# Designing a minibinder for a Halobacillus acetyltransferase

The target is a GNAT family acetyltransferase from Halobacillus.

Target sequence: MNLFKISPAKLHVADSILRLQFLSYQVEAAIVGFPDLPPCEDTVTSIMESGETFIGAYIGADLVGAISYKIEDNYIDIYRLMVHPEHFRKGIGQSLLRNVIGTYPSKHSYVFTGSENTPAINLYTSHGFHPTHEKEVTPGMFLTRLERSTSEAN

Starting binder sequence: MTALEKIKDPELRRRVREALEYILRVALQGMDGPTKPEPPSEFNFGLSRSELHRIMEELVEENPEEYKGVDLRDAEAIMNFLMFQ

Computed backbone of the complex, before any changes:
């Protein structure tokens, strides 16, 4: 598996991201109890215009994972973390997360995920993230913010 | 012209406004606030993340006292979770 910074401004890249996102969302929707949740509103154009930075994980020519983020002041704002369902438990999500936080060792980071997405919460907490707050966003459905502070004792 | 006003279909414009006002209120107060908002019937409108985010910003600017103290970062995360994840 190889990690690359990929440009969502290129049509074929945005298309591959959208396809990966669709597959990843079906699994996430089942985890959080909304298996009939409609497909995301993203389009190829919306990904091209997102303003997010993407790191893609590849096996050969196949995009099998991606992480996206924005940099704001002293924070990495993680927007997306997607793994192809056929490639679960291969350390793809971990590799993507480590790549991003390791690229910016002096920056804090935060992420939001569904509170019932235990695999994602475990991944973040095993990398120094901790929950800071939770909100009920629709009846019975909760979103958790997790934050990671940099180590200053260098 | 606001990003919401660029939506030509009045019914679509109303549904988008309703959904984003819901998200802003949940971001501000959660479901346990003094005014418990009613979830809209749908969250799919065929609009981009950037278009929807701009509309949320404009809604806050339009009624700043209603949304005083709202964290737009939380609102964006809720939008992404309900509409794009």
């Amino acid at each position: 598996m190889n990690l690359f910074k990929i440009s969502p401004a290129k049509l074929h890249v945005a298309d591959s991201i959208l396809r990966l996102q669709f597959l990843s969302y079906q699994v996430e929707a089942a985890i959080v109890g909304f298996p009939d949740l409609p497909p995301c509103e993203d389009t190829v154009t919306s990904i091209m215009e997102s303003g997010e930075t993407f790191i893609g994980a590849y096996i050969g020519a196949d995009l099998v994972g991606a992480i996206s983020y924005k940099i704001e002041d002293n924070y990495i704002d993680i927007y997306r973390l997607m793994v192809h369902p056929e490639h679960f438990r291969k350390g793809i999500g971990q590799s993507l997360l480590r790549n991003v936080i390791g690229t910016y060792p002096s920056k804090h980071s935060y992420v939001f995920t569904g509170s019932e997405n235990t695999p994602a919460i475990n991944l973040y907490t095993s990398h120094g993230f901790h929950p800071t707050h939770e909100k009920e966003v629709t009846p019975g459905m909760f979103l958790t913010r997790l934050e990671r502070s940099t180590s200053e004792a260098n | 012209m606001t990003a919401l006003e660029k939506i030509k279909d009045p019914e679509l414009r109303r549904r988008v406004r309703e959904a984003l006002e819901y998200i802003l209120r949940v971001a501000l107060q959660g479901m346990d606030g003094p005014t418990k908002p009613e979830p809209p019937s749908e969250f799919n409108f065929g609009l981009s993340r950037s278009e929807l985010h701009r509309i949320m910003e404009e809604l806050v600017e339009e009624n700043p006292e209603e949304y005083k103290g709202v964290d737009l970062r939380d609102a964006e995360a809720i939008m992404n979770f309900l509409m794009f994840q």

All structures and changes in binding described here are computational predictions, unconfirmed by experiment.

## 1. F81N

The binder mutation F81N, in helix 3, is predicted to weaken binding. The phenylalanine lies against target G114, V137, M141 and L143, whereas asparagine reaches only L143. A small polar amide is probably a poor substitute for a ring on this nonpolar patch. The starting design remains the parent sequence.

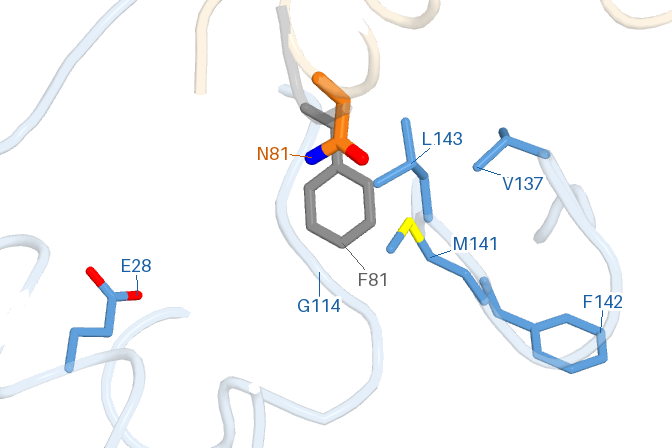
F81N beside target G114, V137, M141 and L143, with the old side chain gray, the new one orange and target residues blue. Each close-up shows one of several predicted models, with close polar atoms joined by dashes; the text goes by what most predictions agree on, which may be fewer bonds.

## 2. F43D and N80R

With F43D in a loop and N80R in helix 3, predicted affinity is lower. Arginine rests against target Y79, which asparagine only grazed, and neither residue at 43 makes steady target contact. Elsewhere, binder Y22 loses target T138 and binder P39 loses target P139. These losses may outweigh the gain, but neither mutation can be blamed individually.

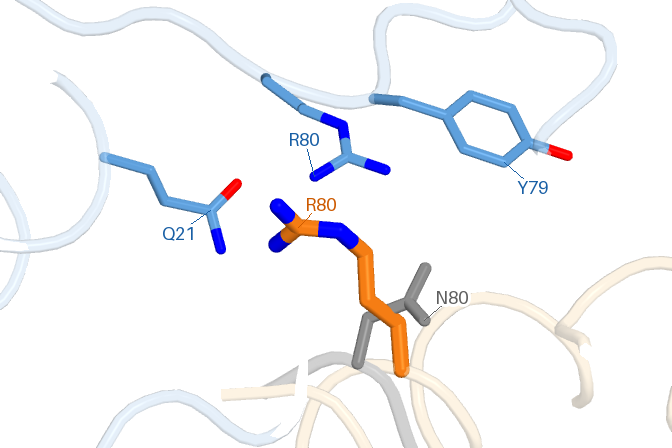
N80R with target Q21, Y79 and R80.

## 3. S48T

The loop mutation S48T leaves predicted affinity about the same. Serine only brushes target S46, and threonine has no steady partner, so this position seems to contribute little. The parent sequence is unchanged.

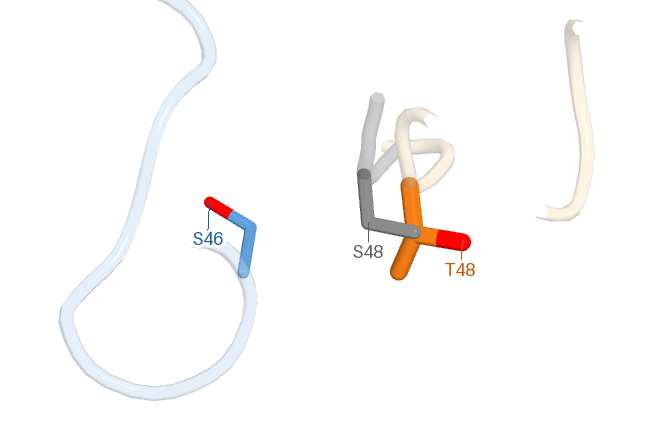
S48T near target S46.

## 4. D74L

D74L, in helix 3, is favored by the calculation. Aspartate lies against target F112 and forms a salt bridge with target R145; leucine keeps only the F112 contact. A nonpolar side chain plausibly suits that aromatic face well enough to offset the lost charge pair. Contacts also shift elsewhere, with the backbone hydrogen bond to target K135 passing from binder A27 to G30. This design becomes the parent sequence.

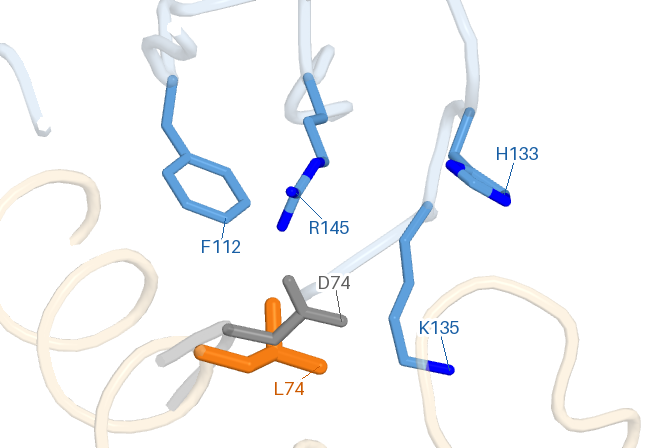
D74L with target F112, H133, K135 and R145.

## 5. T35S, H53K, K68E and Q85P

The design combining H53K in helix 2 with the loop mutations T35S, K68E and Q85P is expected to be a stronger binder. Positions 35 and 68 have no steady target contact before or after. Binder K53 brings a positive charge near target K70, and proline at 85 keeps glutamine's contact with target Y25 but loses F34.

These local changes do not explain the gain, though elsewhere binder Y22 regains target T138 and binder F84 meets target D42. All four mutations enter the parent sequence.

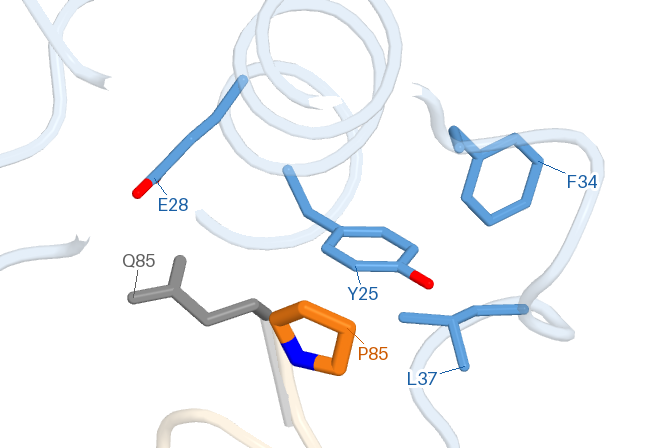
Q85P with target Y25, E28, F34 and L37.

## 6. Q29M and S50T

Predicted affinity is much lower with Q29M in helix 1 and S50T in helix 2. Either residue at 29 only skims target K135. Threonine keeps serine's backbone hydrogen bond to target S46 and adds another through its side chain. Binder S48 and F84 lose contact with target T43 and C40, respectively, but the contacts do not account for so large a drop.

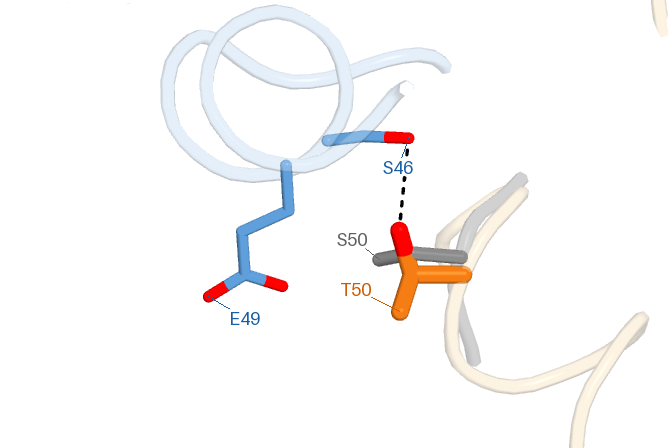
S50T with target S46 and E49.

## 7. S50M

The calculation is essentially indifferent to S50M. Like serine, methionine leans on target S46 and hydrogen-bonds to it through the backbone. That bond needs no particular side chain, which may explain the tolerance. The parent sequence keeps serine.

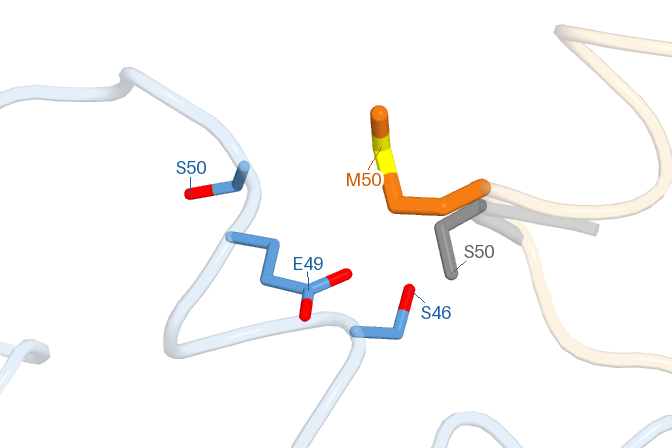
S50M with target S46, E49 and S50.

## 8. M31Y

M31Y, in a loop, is predicted to bind about as tightly as the parent sequence. Methionine contacts target E134 and K135, while tyrosine lies against target F112 and H133. Binder L74 loses F112 at the same time, so the new ring may simply exchange one contact for another. The mutation is not kept.

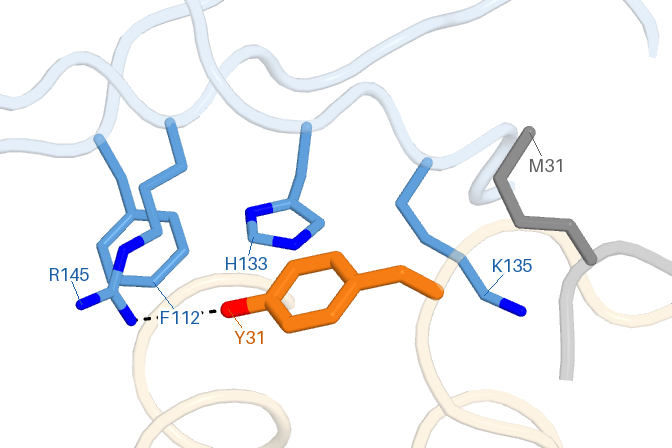
M31Y with target F112, H133, K135 and R145, the old binder laid onto the new pose.

## 9. Q29G and L74F

Together, Q29G and L74F are disfavored by the calculation. Position 29 stays marginal to target K135. Phenylalanine at 74 retains target F112 and extends to H133 and K135, but binder V26 loses K135 and binder S50 loses its backbone bond to target S46. The larger ring may shift the binder, or glycine may destabilize helix 1; this design cannot separate the two.

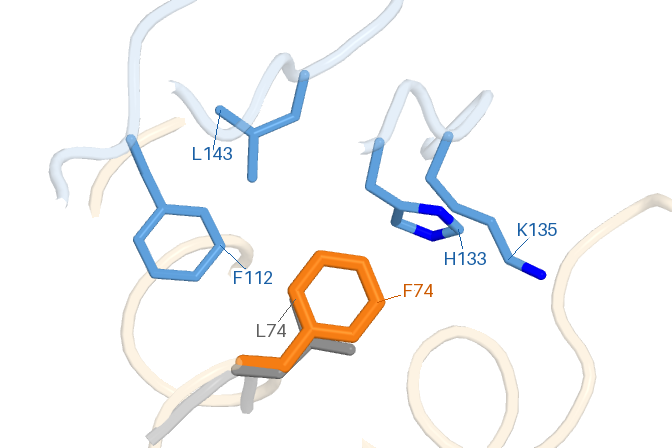
L74F with target F112, H133, K135 and L143.

## 10. Y22F, R54E, L74E and L82M

Combining Y22F, R54E, L74E and L82M, spread over all three helices, gives a design expected to be a weaker binder. Without its hydroxyl, residue 22 loses the hydrogen bond to the backbone of target V137. Methionine at 82 keeps target V137 and T138 but loses M141, and position 54 remains out of contact.

Glutamate at 74 still touches target F112 and gains a hydrogen bond to H133 and a salt bridge with K135. Those polar gains apparently do not make up for the other changes.

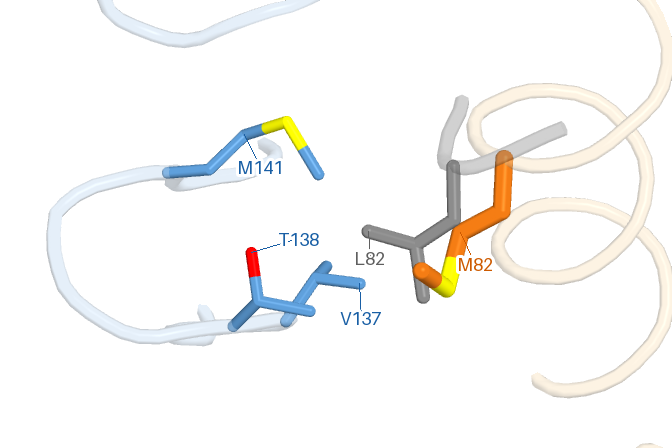
L82M with target V137, T138 and M141.

## 11. A27L, L47V, R49A and P85A

This design, carrying A27L, L47V, R49A and P85A, is predicted to bind far more weakly. Alanine at 49, in helix 2, gives up arginine's salt bridge with target D42, and alanine at 85 no longer rests on target Y25. Positions 27 and 47 remain peripheral, near target K135 and E41. The lost salt bridge is a plausible cause, though it is not tested alone.

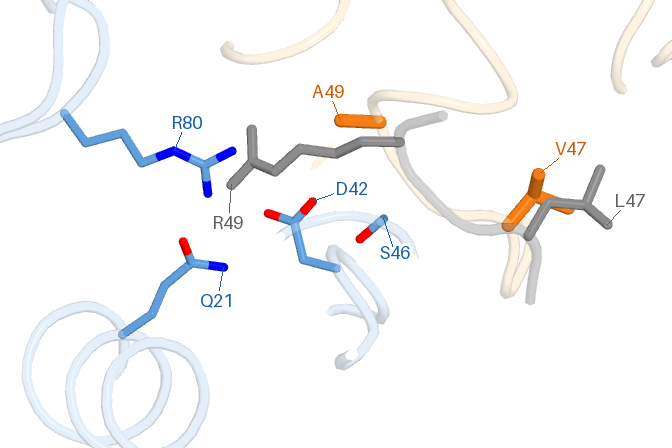
R49A and L47V with target Q21, D42, S46 and R80.

## 12. A27I and F43L

The calculation strongly disfavors A27I with F43L. It yields no reliable binding arrangement, so the new contacts are unknown. In the parent sequence, A27 in helix 1 only grazes target K135, while F43 now lies against target T138. Added bulk at 27 or loss of the ring at 43 could be responsible.

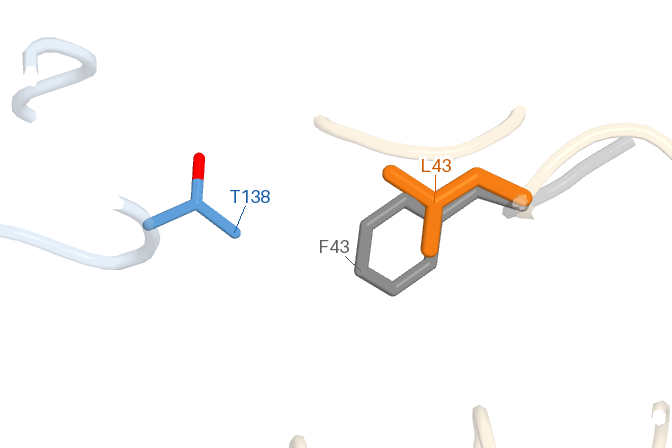
F43L near target T138, the variant laid onto the earlier design's pose.

## 13. P37L and G46P

With the loop mutations P37L and G46P, the design is predicted to bind more tightly. Position 37 has no steady target contact either way, and proline at 46, like glycine, only brushes target E41.

The gains appear elsewhere: binder Q29 hydrogen-bonds to target K135, binder M31 meets target R145, and binder D32 meets target H133. Moving a proline changes which shapes a loop can adopt, so the effect may be indirect. Both mutations join the parent sequence.

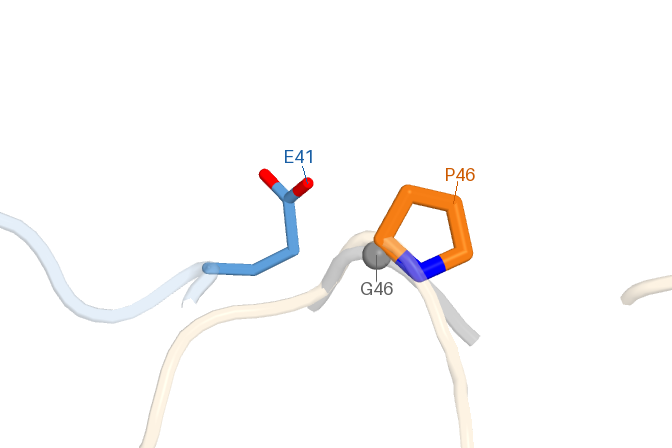
G46P near target E41.

## 14. D32H, R49L, S50Q and P85Y

Predicted affinity falls sharply with D32H, R49L, S50Q and P85Y, and the binder cannot be placed with confidence. In the parent sequence, D32 hydrogen-bonds to the backbone of target E134, and R49 forms the salt bridge with target D42. Binder S50 contacts target S46, while P85 sits at the fringe of target Y25 and E28. Replacing both charged residues may be costly, but the individual effects are unresolved.

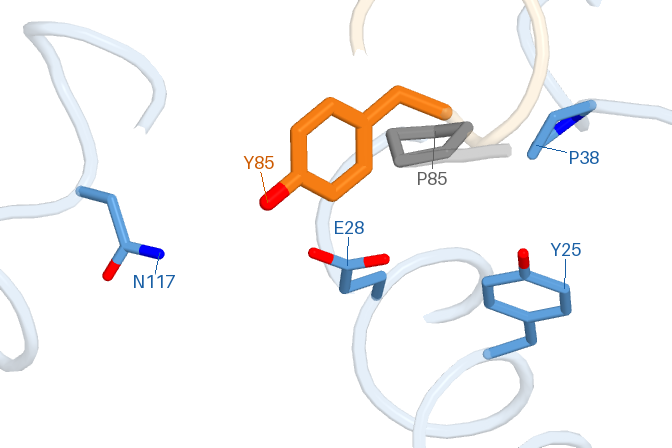
P85Y with target Y25, E28, P38 and N117, the variant laid onto the earlier design's pose.

## 15. P39I, L47S, A77V and L82Y

The design with P39I, L47S, A77V and L82Y is expected to be a much weaker binder. Its modelled position is too uncertain to show contacts. In the parent sequence, P39 rests against target P139, and L47 is marginal to target E41. In helix 3, A77 faces target F112, and L82 sits against target V137, T138 and M141. Larger side chains there could crowd a close fit, although the loop mutations may also contribute.

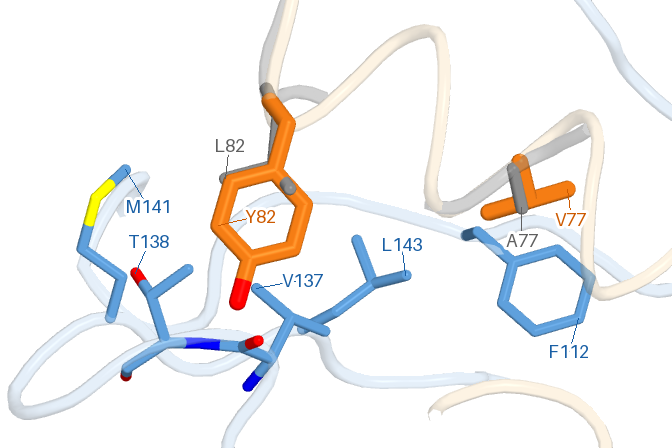
L82Y and A77V with target F112, V137, T138, M141 and L143, the variant laid onto the earlier design's pose.

## 16. D32N

D32N, in a loop, lowers predicted affinity. Asparagine keeps the backbone hydrogen bond to target K135 but loses aspartate's contact with H133 and its bond to the E134 backbone. Neighboring binder G33 also loses its backbone pairing with target E134. The two side chains are nearly the same size, which suggests that the carboxylate, a stronger hydrogen-bond acceptor, holds this loop against the target strand.

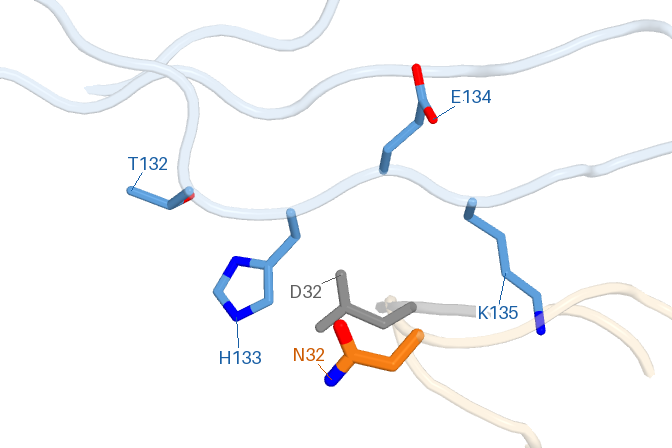
D32N with target T132, H133, E134 and K135.

## 17. Q29E, D32L, F43Y and F84V

The combination of Q29E, D32L, F43Y and F84V is predicted to bind more weakly. Glutamate at 29 turns a hydrogen bond with target K135 into a salt bridge, and tyrosine at 43 adds a hydrogen bond to target T138. However, leucine at 32 loses aspartate's bonds to the target strand, binder G33 again separates from target E134, and valine at 84 scarcely reaches target D42. The losses around 32 resemble those of D32N and probably contribute.

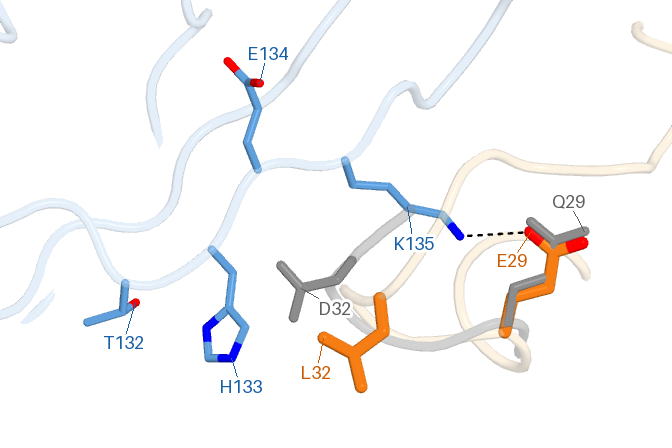
D32L and Q29E with target T132, H133, E134 and K135.

## What this target wants from a binder

The best design is design 13, which carries T35S, P37L, G46P, H53K, K68E, D74L and Q85P. It is predicted to bind far more tightly than the starting design, with a confidently modelled interface.

Final binder sequence: MTALEKIKDPELRRRVREALEYILRVALQGMDGPSKLEPPSEFNFPLSRSELKRIMEELVEENPEEYEGVDLRLAEAIMNFLMFP

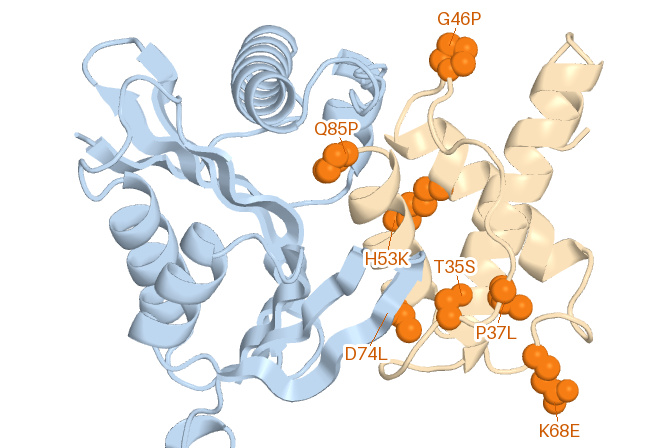
The final complex, with the target pale blue, the binder pale orange and side chains that differ from the start shown as orange spheres.

The predictions favor a nonpolar face on binder helix 3: L74 and A77 against target F112, and I78, F81 and L82 over the patch around target V137. Single mutations support leucine over aspartate at 74 and phenylalanine over asparagine at 81.

They also favor aspartate at binder 32, where it bonds to the backbone of target E134 while binder G33 and S35 pair with the same strand. Binder Y22 offers a hydroxyl to the backbone of target V137, and binder R49 a positive charge to target D42, though both are changed only alongside other mutations. Binder positions 31, 48 and 50 each tolerate a substitution without predicted gain.

The calculations argue against a small polar residue at 81 or a neutral one at 32. More tentatively, they disfavor removing R49 or adding bulk at 27, 77 and 82. Extra salt bridges and hydrogen bonds do not reliably raise predicted affinity when existing contacts are lost along the way.